# Side-chain changes in a minibinder against a Vibrio DUF1801 protein

The target was a DUF1801 domain-containing protein from Vibrio, and the sequence used may represent a single domain of it. The site consisted mainly of strands and loops bearing basic and aromatic side chains. All structures and binding effects described here were computed, and none was measured.

Target sequence: MMIETDSQIENLLSDFKMTNLELFQVITELRKTVKESLPTIEEAVKYGGLVFLKEGELLGGIFLRKAFVTMEFSFGNELQDPNNLLEGTGKFRRNIKFRNLDDIDTKLAKYYIEQVYT

Starting binder, 75 residues: NEEDYEFTEDEKKAIRLAKEIYEAYENGKKVKFTAEEVDNVLDELTSVLMDVKDEEMGELLEKLLKRLKKELENQ

In silico complex, binder last:
Amino acid sequence: MMIETDSQIENLLSDFKMTNLELFQVITELRKTVKESLPTIEEAVKYGGLVFLKEGELLGGIFLRKAFVTMEFSFGNELQDPNNLLEGTGKFRRNIKFRNLDDIDTKLAKYYIEQVYT
Amino acid sequence: NEEDYEFTEDEKKAIRLAKEIYEAYENGKKVKFTAEEVDNVLDELTSVLMDVKDEEMGELLEKLLKRLKKELENQ
Repeated sequence: MMIETDSQIENLLSDFKMTNLELFQVITELRKTVKESLPTIEEAVKYGGLVFLKEGELLGGIFLRKAFVTMEFSFGNELQDPNNLLEGTGKFRRNIKFRNLDDIDTKLAKYYIEQVYT
Repeated sequence: NEEDYEFTEDEKKAIRLAKEIYEAYENGKKVKFTAEEVDNVLDELTSVLMDVKDEEMGELLEKLLKRLKKELENQ
């Protein structure tokens, strides 16, 4: 199971890289930030993206779209959001869309990631 | 679970649109959307998929997600 999941992740990332190299670089940087925040985080491929689980609970994911990368926060309603950068109208879920590498900094990705991945 | 989760109006719209797209593609019809429209639908479907408890609905939405991504790549 763990070996198959690693292969699925490698295949997903390879497909992302072939689809859009610039947005793939965004995904790689976001993933790196998540794993730096919580090195023991569990990763899986679901819904066509890379999702993160802690003790079996899905905390969010990273999804390639044509125009952007979407980072989902399963319990985004609980996050501090002083600059109103979180999107989404659901009861719990919020997201941030990243169109390029500069967006990672200007949309404060690390700030939100470090609230979730602890 | 017993907790009432109600989809937002945007989520309900995304689910209806995804079902229409799936049925159109199953019947061989072509559907035209802008890339932004497809991206937004994909985001809403993904959000719904993460919350859906009903196994049948989850399978349908996942098929729609895969089909939409494939058709977007063909445009």

In the starting model, the binder's second, central helix lay across the target's Phe63, Arg65, Arg93 and Lys97. Its third helix reached the target's Tyr47 and Lys66, and its N-terminal loop met the target's Thr89. Each variant was made from the current lead, initially the starting design, and compared with it.

## The central helix and its C-terminal neighbour

Changing binder leucine 42 to alanine was predicted to be harmless, and the lead stayed as it was. The leucine had rested against the target's Arg65 and hydrogen-bonded to it through its backbone, whereas alanine only grazed it. Other contacts came and went, including a new one between binder Met50 and target Gly60, and may have compensated.

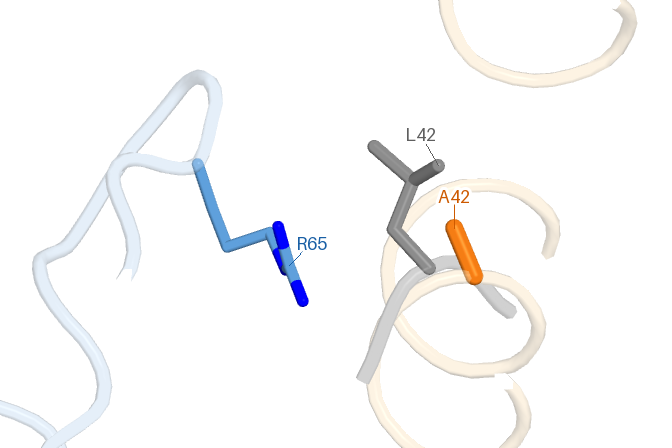
Binder leucine 42 (old side chain, gray) to alanine (new, orange), with the target's Arg65 in blue. Here and below, any dashes link polar atoms that lie close in one sampled model; the text counts only contacts that most of the models share.

A variant with asparagine 40 changed to tyrosine underperformed in silico. The asparagine had sat at the fringe of the target's Phe68 and Lys97. With tyrosine, the binder could not be placed reliably, so crowding by the larger ring remained only a possible explanation.

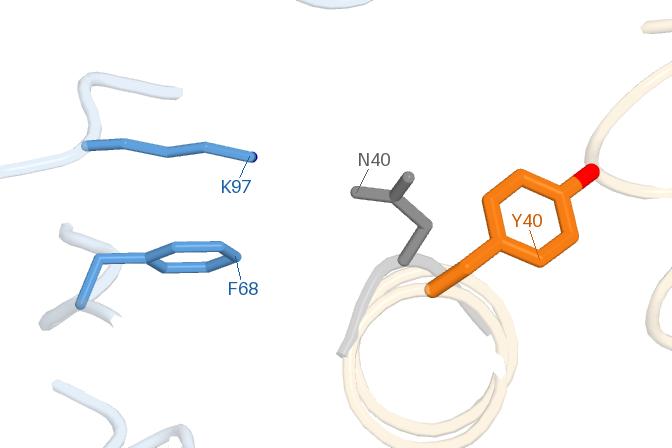
Asparagine 40 to tyrosine, near the target's Phe68 and Lys97.

Combining leucine 42 to alanine with leucine 72 to alanine left computed binding essentially level, and the pair was not kept. This time binder Ala42 retained both the packing and the backbone hydrogen bond with target Arg65. Binder position 72 exchanged its packing against target Lys66 for a backbone hydrogen bond to it.

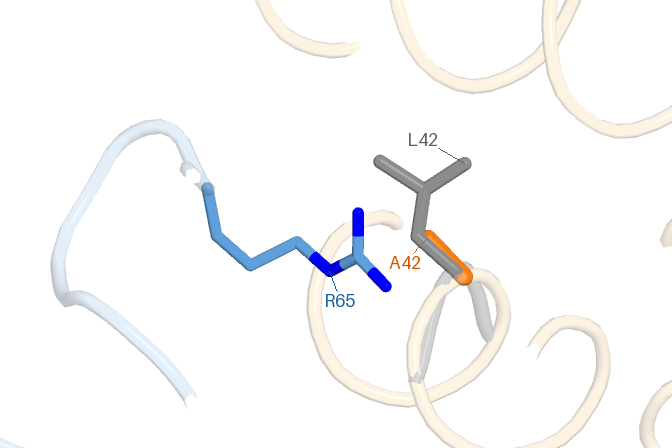
Leucine 42 to alanine in the double variant, beside the target's Arg65.

On its own, leucine 72 to alanine gave a predicted gain and became the current lead. Its backbone again bonded to target Lys66, perhaps because a smaller side chain allowed a closer approach. Binder Glu36 also formed a salt bridge with target Arg99, while binder Ala35 lost touch with Lys66. The contacts did not explain why the gain was absent alongside Ala42.

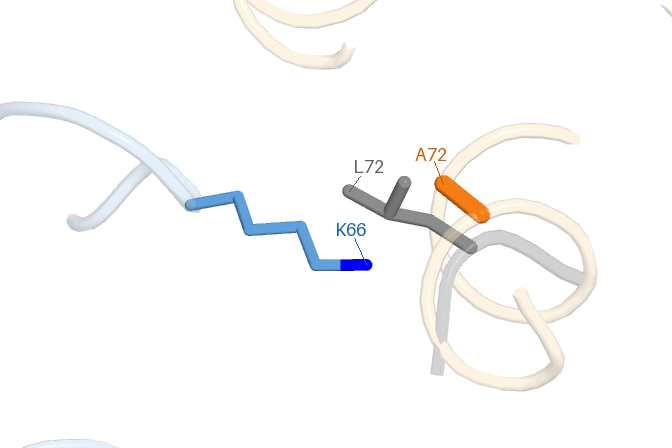
Leucine 72 to alanine, with the target's Lys66.

Computed binding went down when threonine 46 was changed to valine. The threonine had lain against target Phe63 and hydrogen-bonded to target Arg65. Valine, similar in shape but lacking the hydroxyl, kept the Phe63 contact and added one with target Tyr47. The extra nonpolar contact apparently could not replace the hydrogen bond.

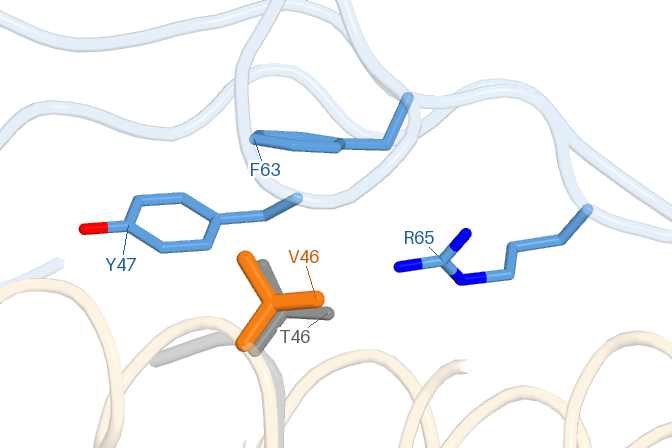
Threonine 46 to valine, among the target's Tyr47, Phe63 and Arg65.

Aspartate 39 to asparagine produced a large predicted loss. The aspartate had nestled against the target's Arg65, Lys66 and Phe68, accepting hydrogen bonds from the backbone of Lys66 and Ala67. The variant yielded no dependable complex. Since asparagine is nearly the same size, this loop probably needed the charge and paired acceptor oxygens of a carboxylate.

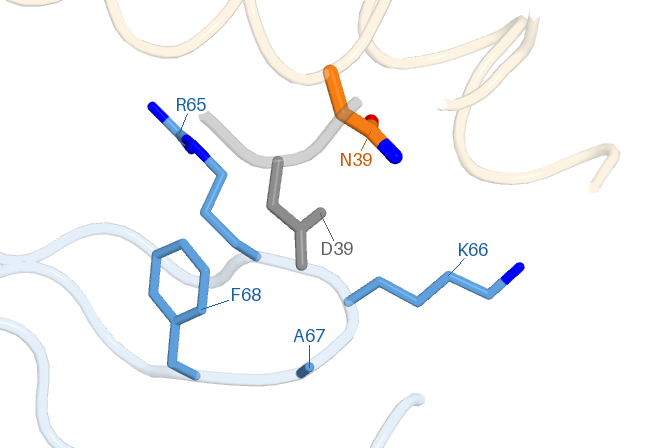
Aspartate 39 to asparagine, at the target's Arg65, Lys66, Ala67 and Phe68.

## The N-terminal region and the central helix

A variant carrying both aspartate 10 to glycine and alanine 18 to glycine outperformed the lead in silico and replaced it. Position 10 only brushed target Thr89 before and after, and position 18 made no lasting contact. Nearby, however, binder Tyr5 settled against target Lys91, the backbone of binder Glu6 bonded to that lysine, and binder Thr8 bonded to the Thr89 backbone. Binder Leu42 lost its bond to target Arg65. Added flexibility in the first helix may have let the preceding loop reposition, but neither glycine could be credited separately.

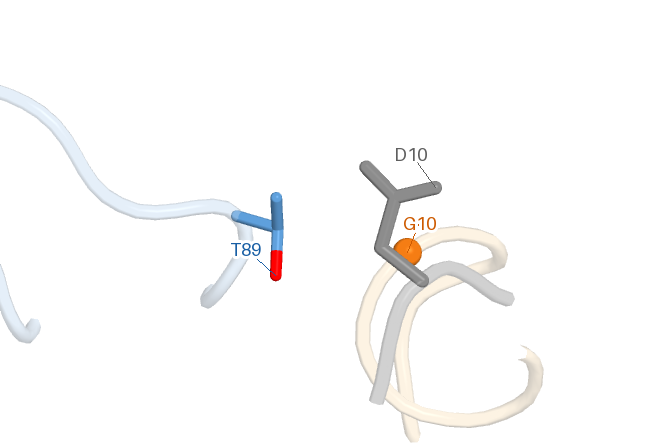
Aspartate 10 to glycine, near the target's Thr89.

Threonine 46 to valine, repeated on this new lead, was predicted to bind much more weakly. No trustworthy arrangement emerged this time. The result strengthened the inference that the threonine's hydroxyl, bonded to target Arg65 beside Phe63, was important.

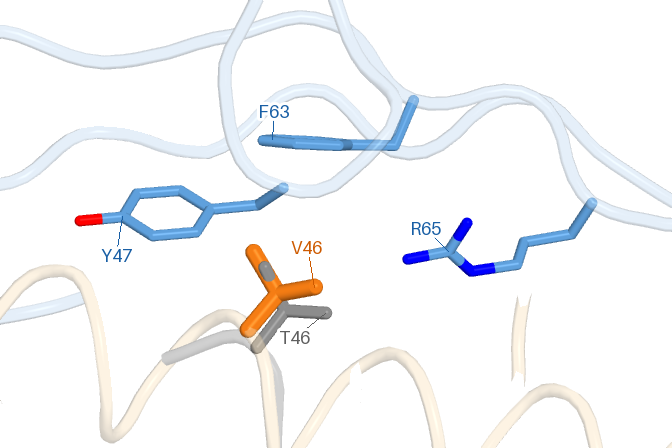
Threonine 46 to valine in the new background, with the target's Tyr47, Phe63 and Arg65.

Shortening glutamate 6 to aspartate was predicted to be harmful. A salt bridge with target Lys91 replaced the backbone hydrogen bond to it, and binder Tyr5 no longer lay against that lysine. An exposed ion pair was perhaps worth less than the close fit of the loop.

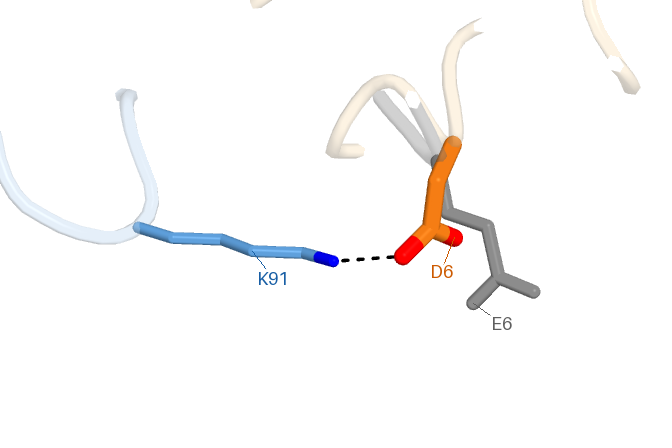
Glutamate 6 to aspartate, beside the target's Lys91.

Computed binding fell sharply when tyrosine 5 to arginine was paired with aspartate 39 to serine. The binder could not be positioned with any certainty. The changes removed both the ring that met target Lys91 and the carboxylate that held the target's Lys66–Ala67 backbone. The earlier asparagine variant made position 39 a plausible cause, although the two effects were not separated.

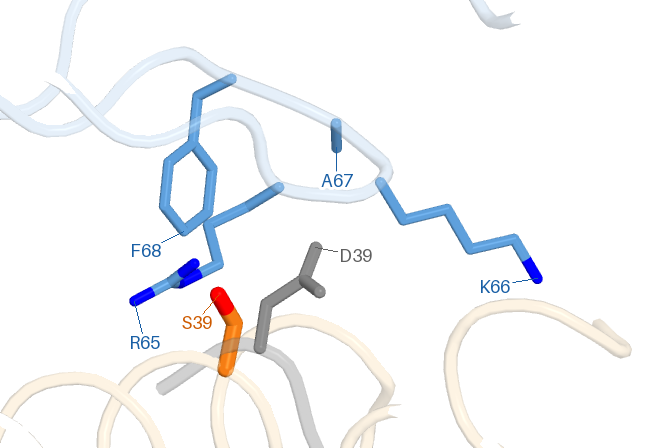
Aspartate 39 to serine, at the target's Arg65, Lys66, Ala67 and Phe68.

Aspartate 43 to glutamine led to a predicted loss. The aspartate had formed salt bridges with the target's Arg65 and Lys97 and a hydrogen bond with its Thr70. Glutamine still touched Thr70 and hydrogen-bonded to the target's Arg65 and Glu72, but neutral bonds seemed a poor substitute between basic side chains. Binder Tyr5 and Glu6 also let go of target Lys91.

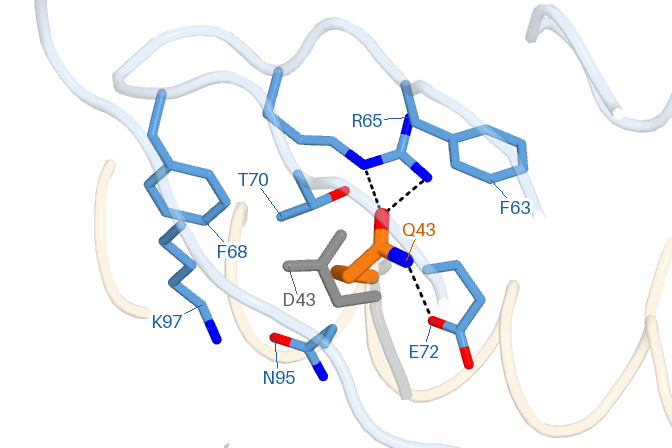
Aspartate 43 to glutamine, with target residues including Arg65, Thr70, Glu72 and Lys97.

## The two ends of the binder

With glutamate 73 changed to leucine, the binder was predicted to bind more tightly, and this variant became the current lead. The glutamate had only skimmed target Lys66, and the leucine lay just as lightly against it and target Thr19. The backbone bond from binder Ala72 to Lys66, which had lapsed, reappeared, while binder Tyr5 lost contact with target Lys91. These small shifts did not clearly account for the gain.

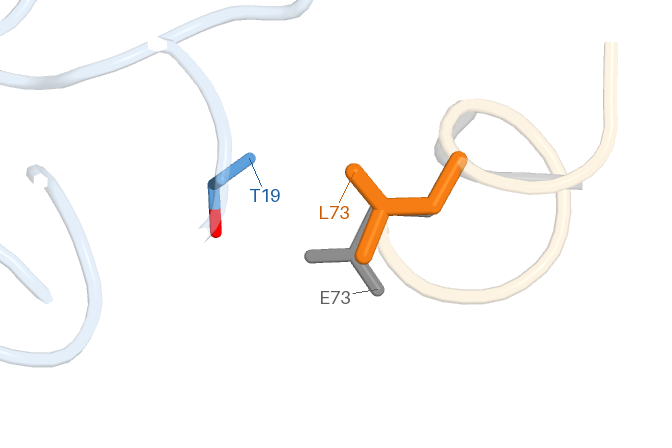
Glutamate 73 to leucine, near the target's Thr19.

Phenylalanine 7 to proline was predicted to be helpful and was carried forward. Neither residue engaged the target consistently. Binder Tyr5, however, now hydrogen-bonded to the backbone of target Lys91 and rested against both Lys91 and Phe92. Proline restricts backbone rotation, so it may have held the loop in a shape that presented the tyrosine well.

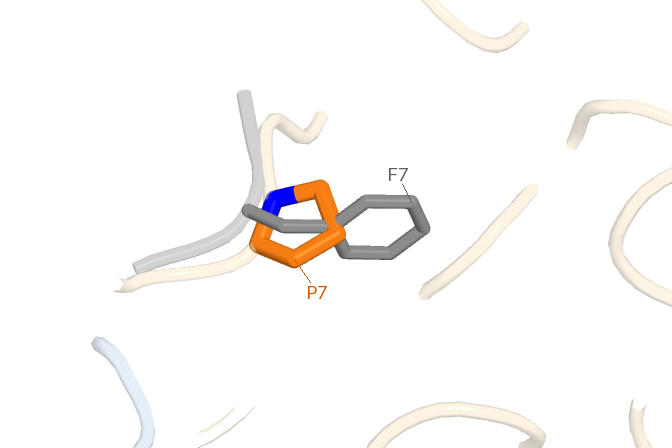
Phenylalanine 7 to proline, with no target residue close enough to be drawn.

Enlarging tyrosine 5 to tryptophan caused a large predicted loss. The tryptophan kept no persistent contact with the target's Lys91 or Phe92, and the backbone bond from binder Glu6 to Lys91 disappeared too. A bulkier ring without the phenolic hydroxyl probably could not reproduce the tyrosine's combination of fit and hydrogen bonding.

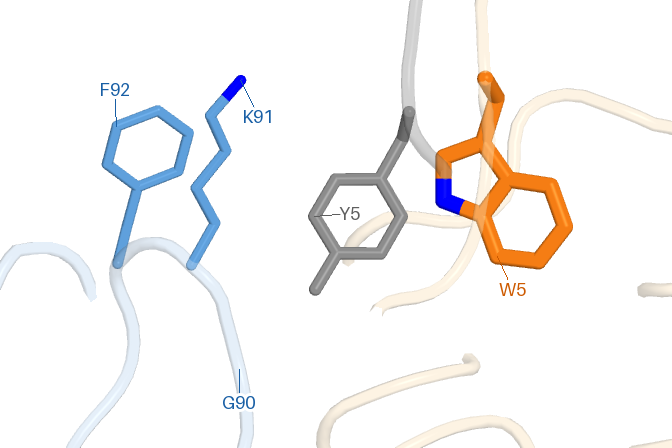
Tyrosine 5 to tryptophan, by the target's Gly90, Lys91 and Phe92.

The variant with glutamate 11 changed to phenylalanine underperformed badly in silico. The glutamate had lain against the target's Thr89 and Gly90, whereas phenylalanine found no stable partner, and binder Tyr5 lost its hold on target Lys91 and Phe92. New contacts from binder Lys69 to the target's Gly48 backbone and from binder Leu73 to target Lys66 evidently did not compensate.

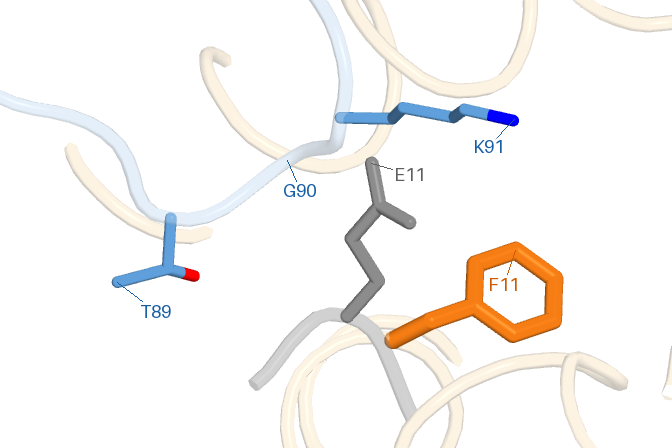
Glutamate 11 to phenylalanine, facing the target's Thr89, Gly90 and Lys91.

## Charged positions on the three helices

Changing glutamate 36 to glutamine lowered computed binding. The salt bridge with target Arg99 became a neutral hydrogen bond. Because the side chain kept its length and its partner, the missing charge was the likeliest cause.

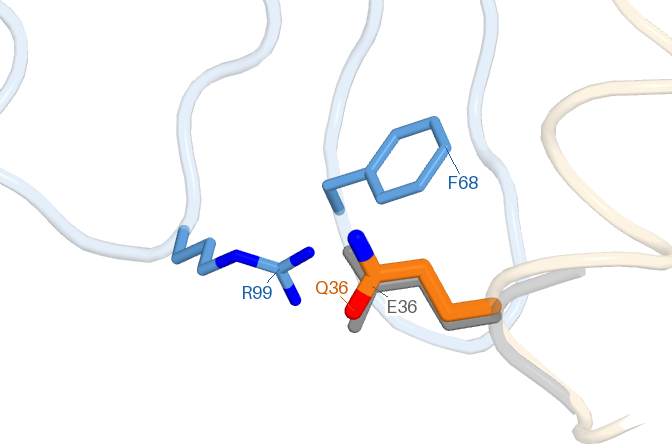
Glutamate 36 to glutamine, with the target's Phe68 and Arg99.

Glutamate 11 to lysine was predicted to be very harmful. Like phenylalanine, lysine failed to stay against the target's Thr89 and Gly90. Hydrogen bonds from binder Tyr5 and Glu6 to target Lys91, and from binder Glu44 to Thr89, were lost, although the central helix gained backbone bonds to target Arg65 and Arg93. Repulsion from Lys91 may have contributed, but since a neutral replacement also fared poorly, the glutamate itself probably helped seat this region.

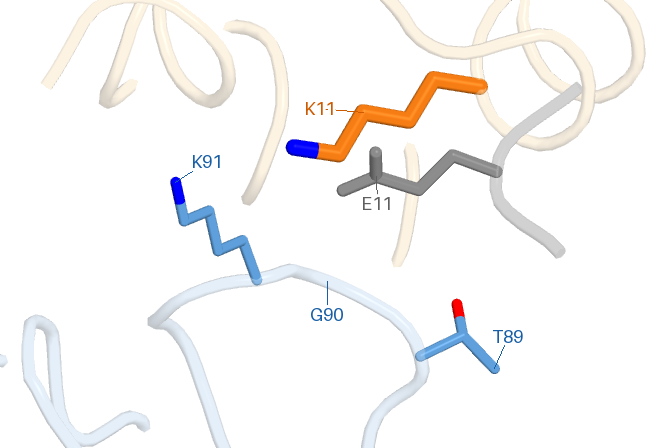
Glutamate 11 to lysine, facing the target's Thr89, Gly90 and Lys91.

Computed binding went up with lysine 69 to methionine, which became the current lead. The lysine had hydrogen-bonded to the backbone of target Tyr47 but had placed a positive charge near target Arg65. Methionine lay against target Gly48 instead, while binder Leu73 reached Arg65 and the backbone of binder Met50 bonded to target Arg93. Relief of repulsion probably outweighed the lost bond.

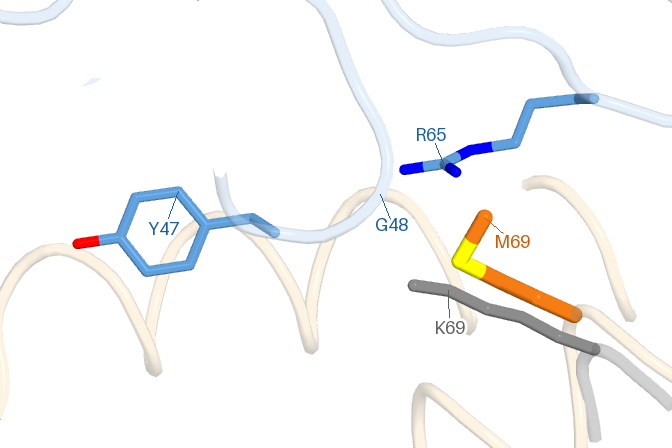
Lysine 69 to methionine, among the target's Tyr47, Gly48 and Arg65.

## The whole interface

This last lead was the best design overall. It was predicted to bind far more tightly than the start, with a confidently modelled interface, and carried Pro7, Gly10, Gly18, Met69, Ala72 and Leu73.

Final binder: NEEDYEPTEGEKKAIRLGKEIYEAYENGKKVKFTAEEVDNVLDELTSVLMDVKDEEMGELLEKLLKRLMKEALNQ

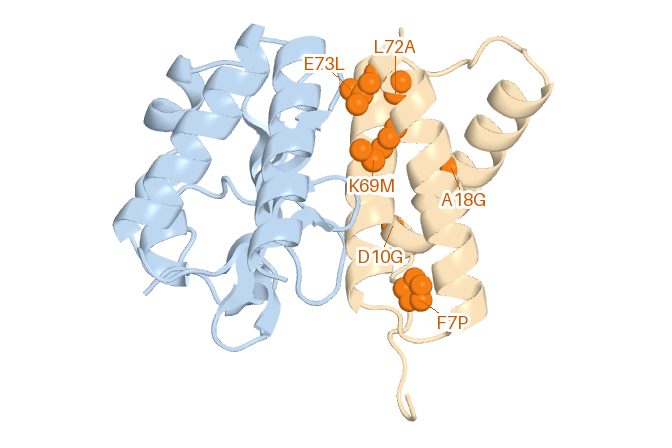
The final complex, with the target in pale blue, the binder in pale orange and side chains that differ from the start as orange spheres.

The predictions favored an acidic central helix against this basic site: binder Asp39 at the target's Lys66–Ala67 backbone, Asp43 between target Arg65 and Lys97, and Glu36 at target Arg99. They also favored a hydroxyl at binder position 46, next to target Arg65. Binder Met50 lay among the target's Tyr47, Leu58 and Phe63, binder Leu49 and Leu65 met Tyr47, and binder Asp51 paired with target Arg93, although these positions were never varied.

At the edges, the predictions favored binder Tyr5, Glu6 and Glu11 along the target's Thr89–Phe92 loop, supported by proline at position 7 and the glycine pair at 10 and 18. In the third helix they preferred a small residue at 72 and nonpolar ones at 69 and 73. They argued against neutralizing the central acids, placing a positive charge near target Arg65, putting bulkier rings at binder position 5 or 40, and replacing binder Glu11 with an aromatic or basic side chain.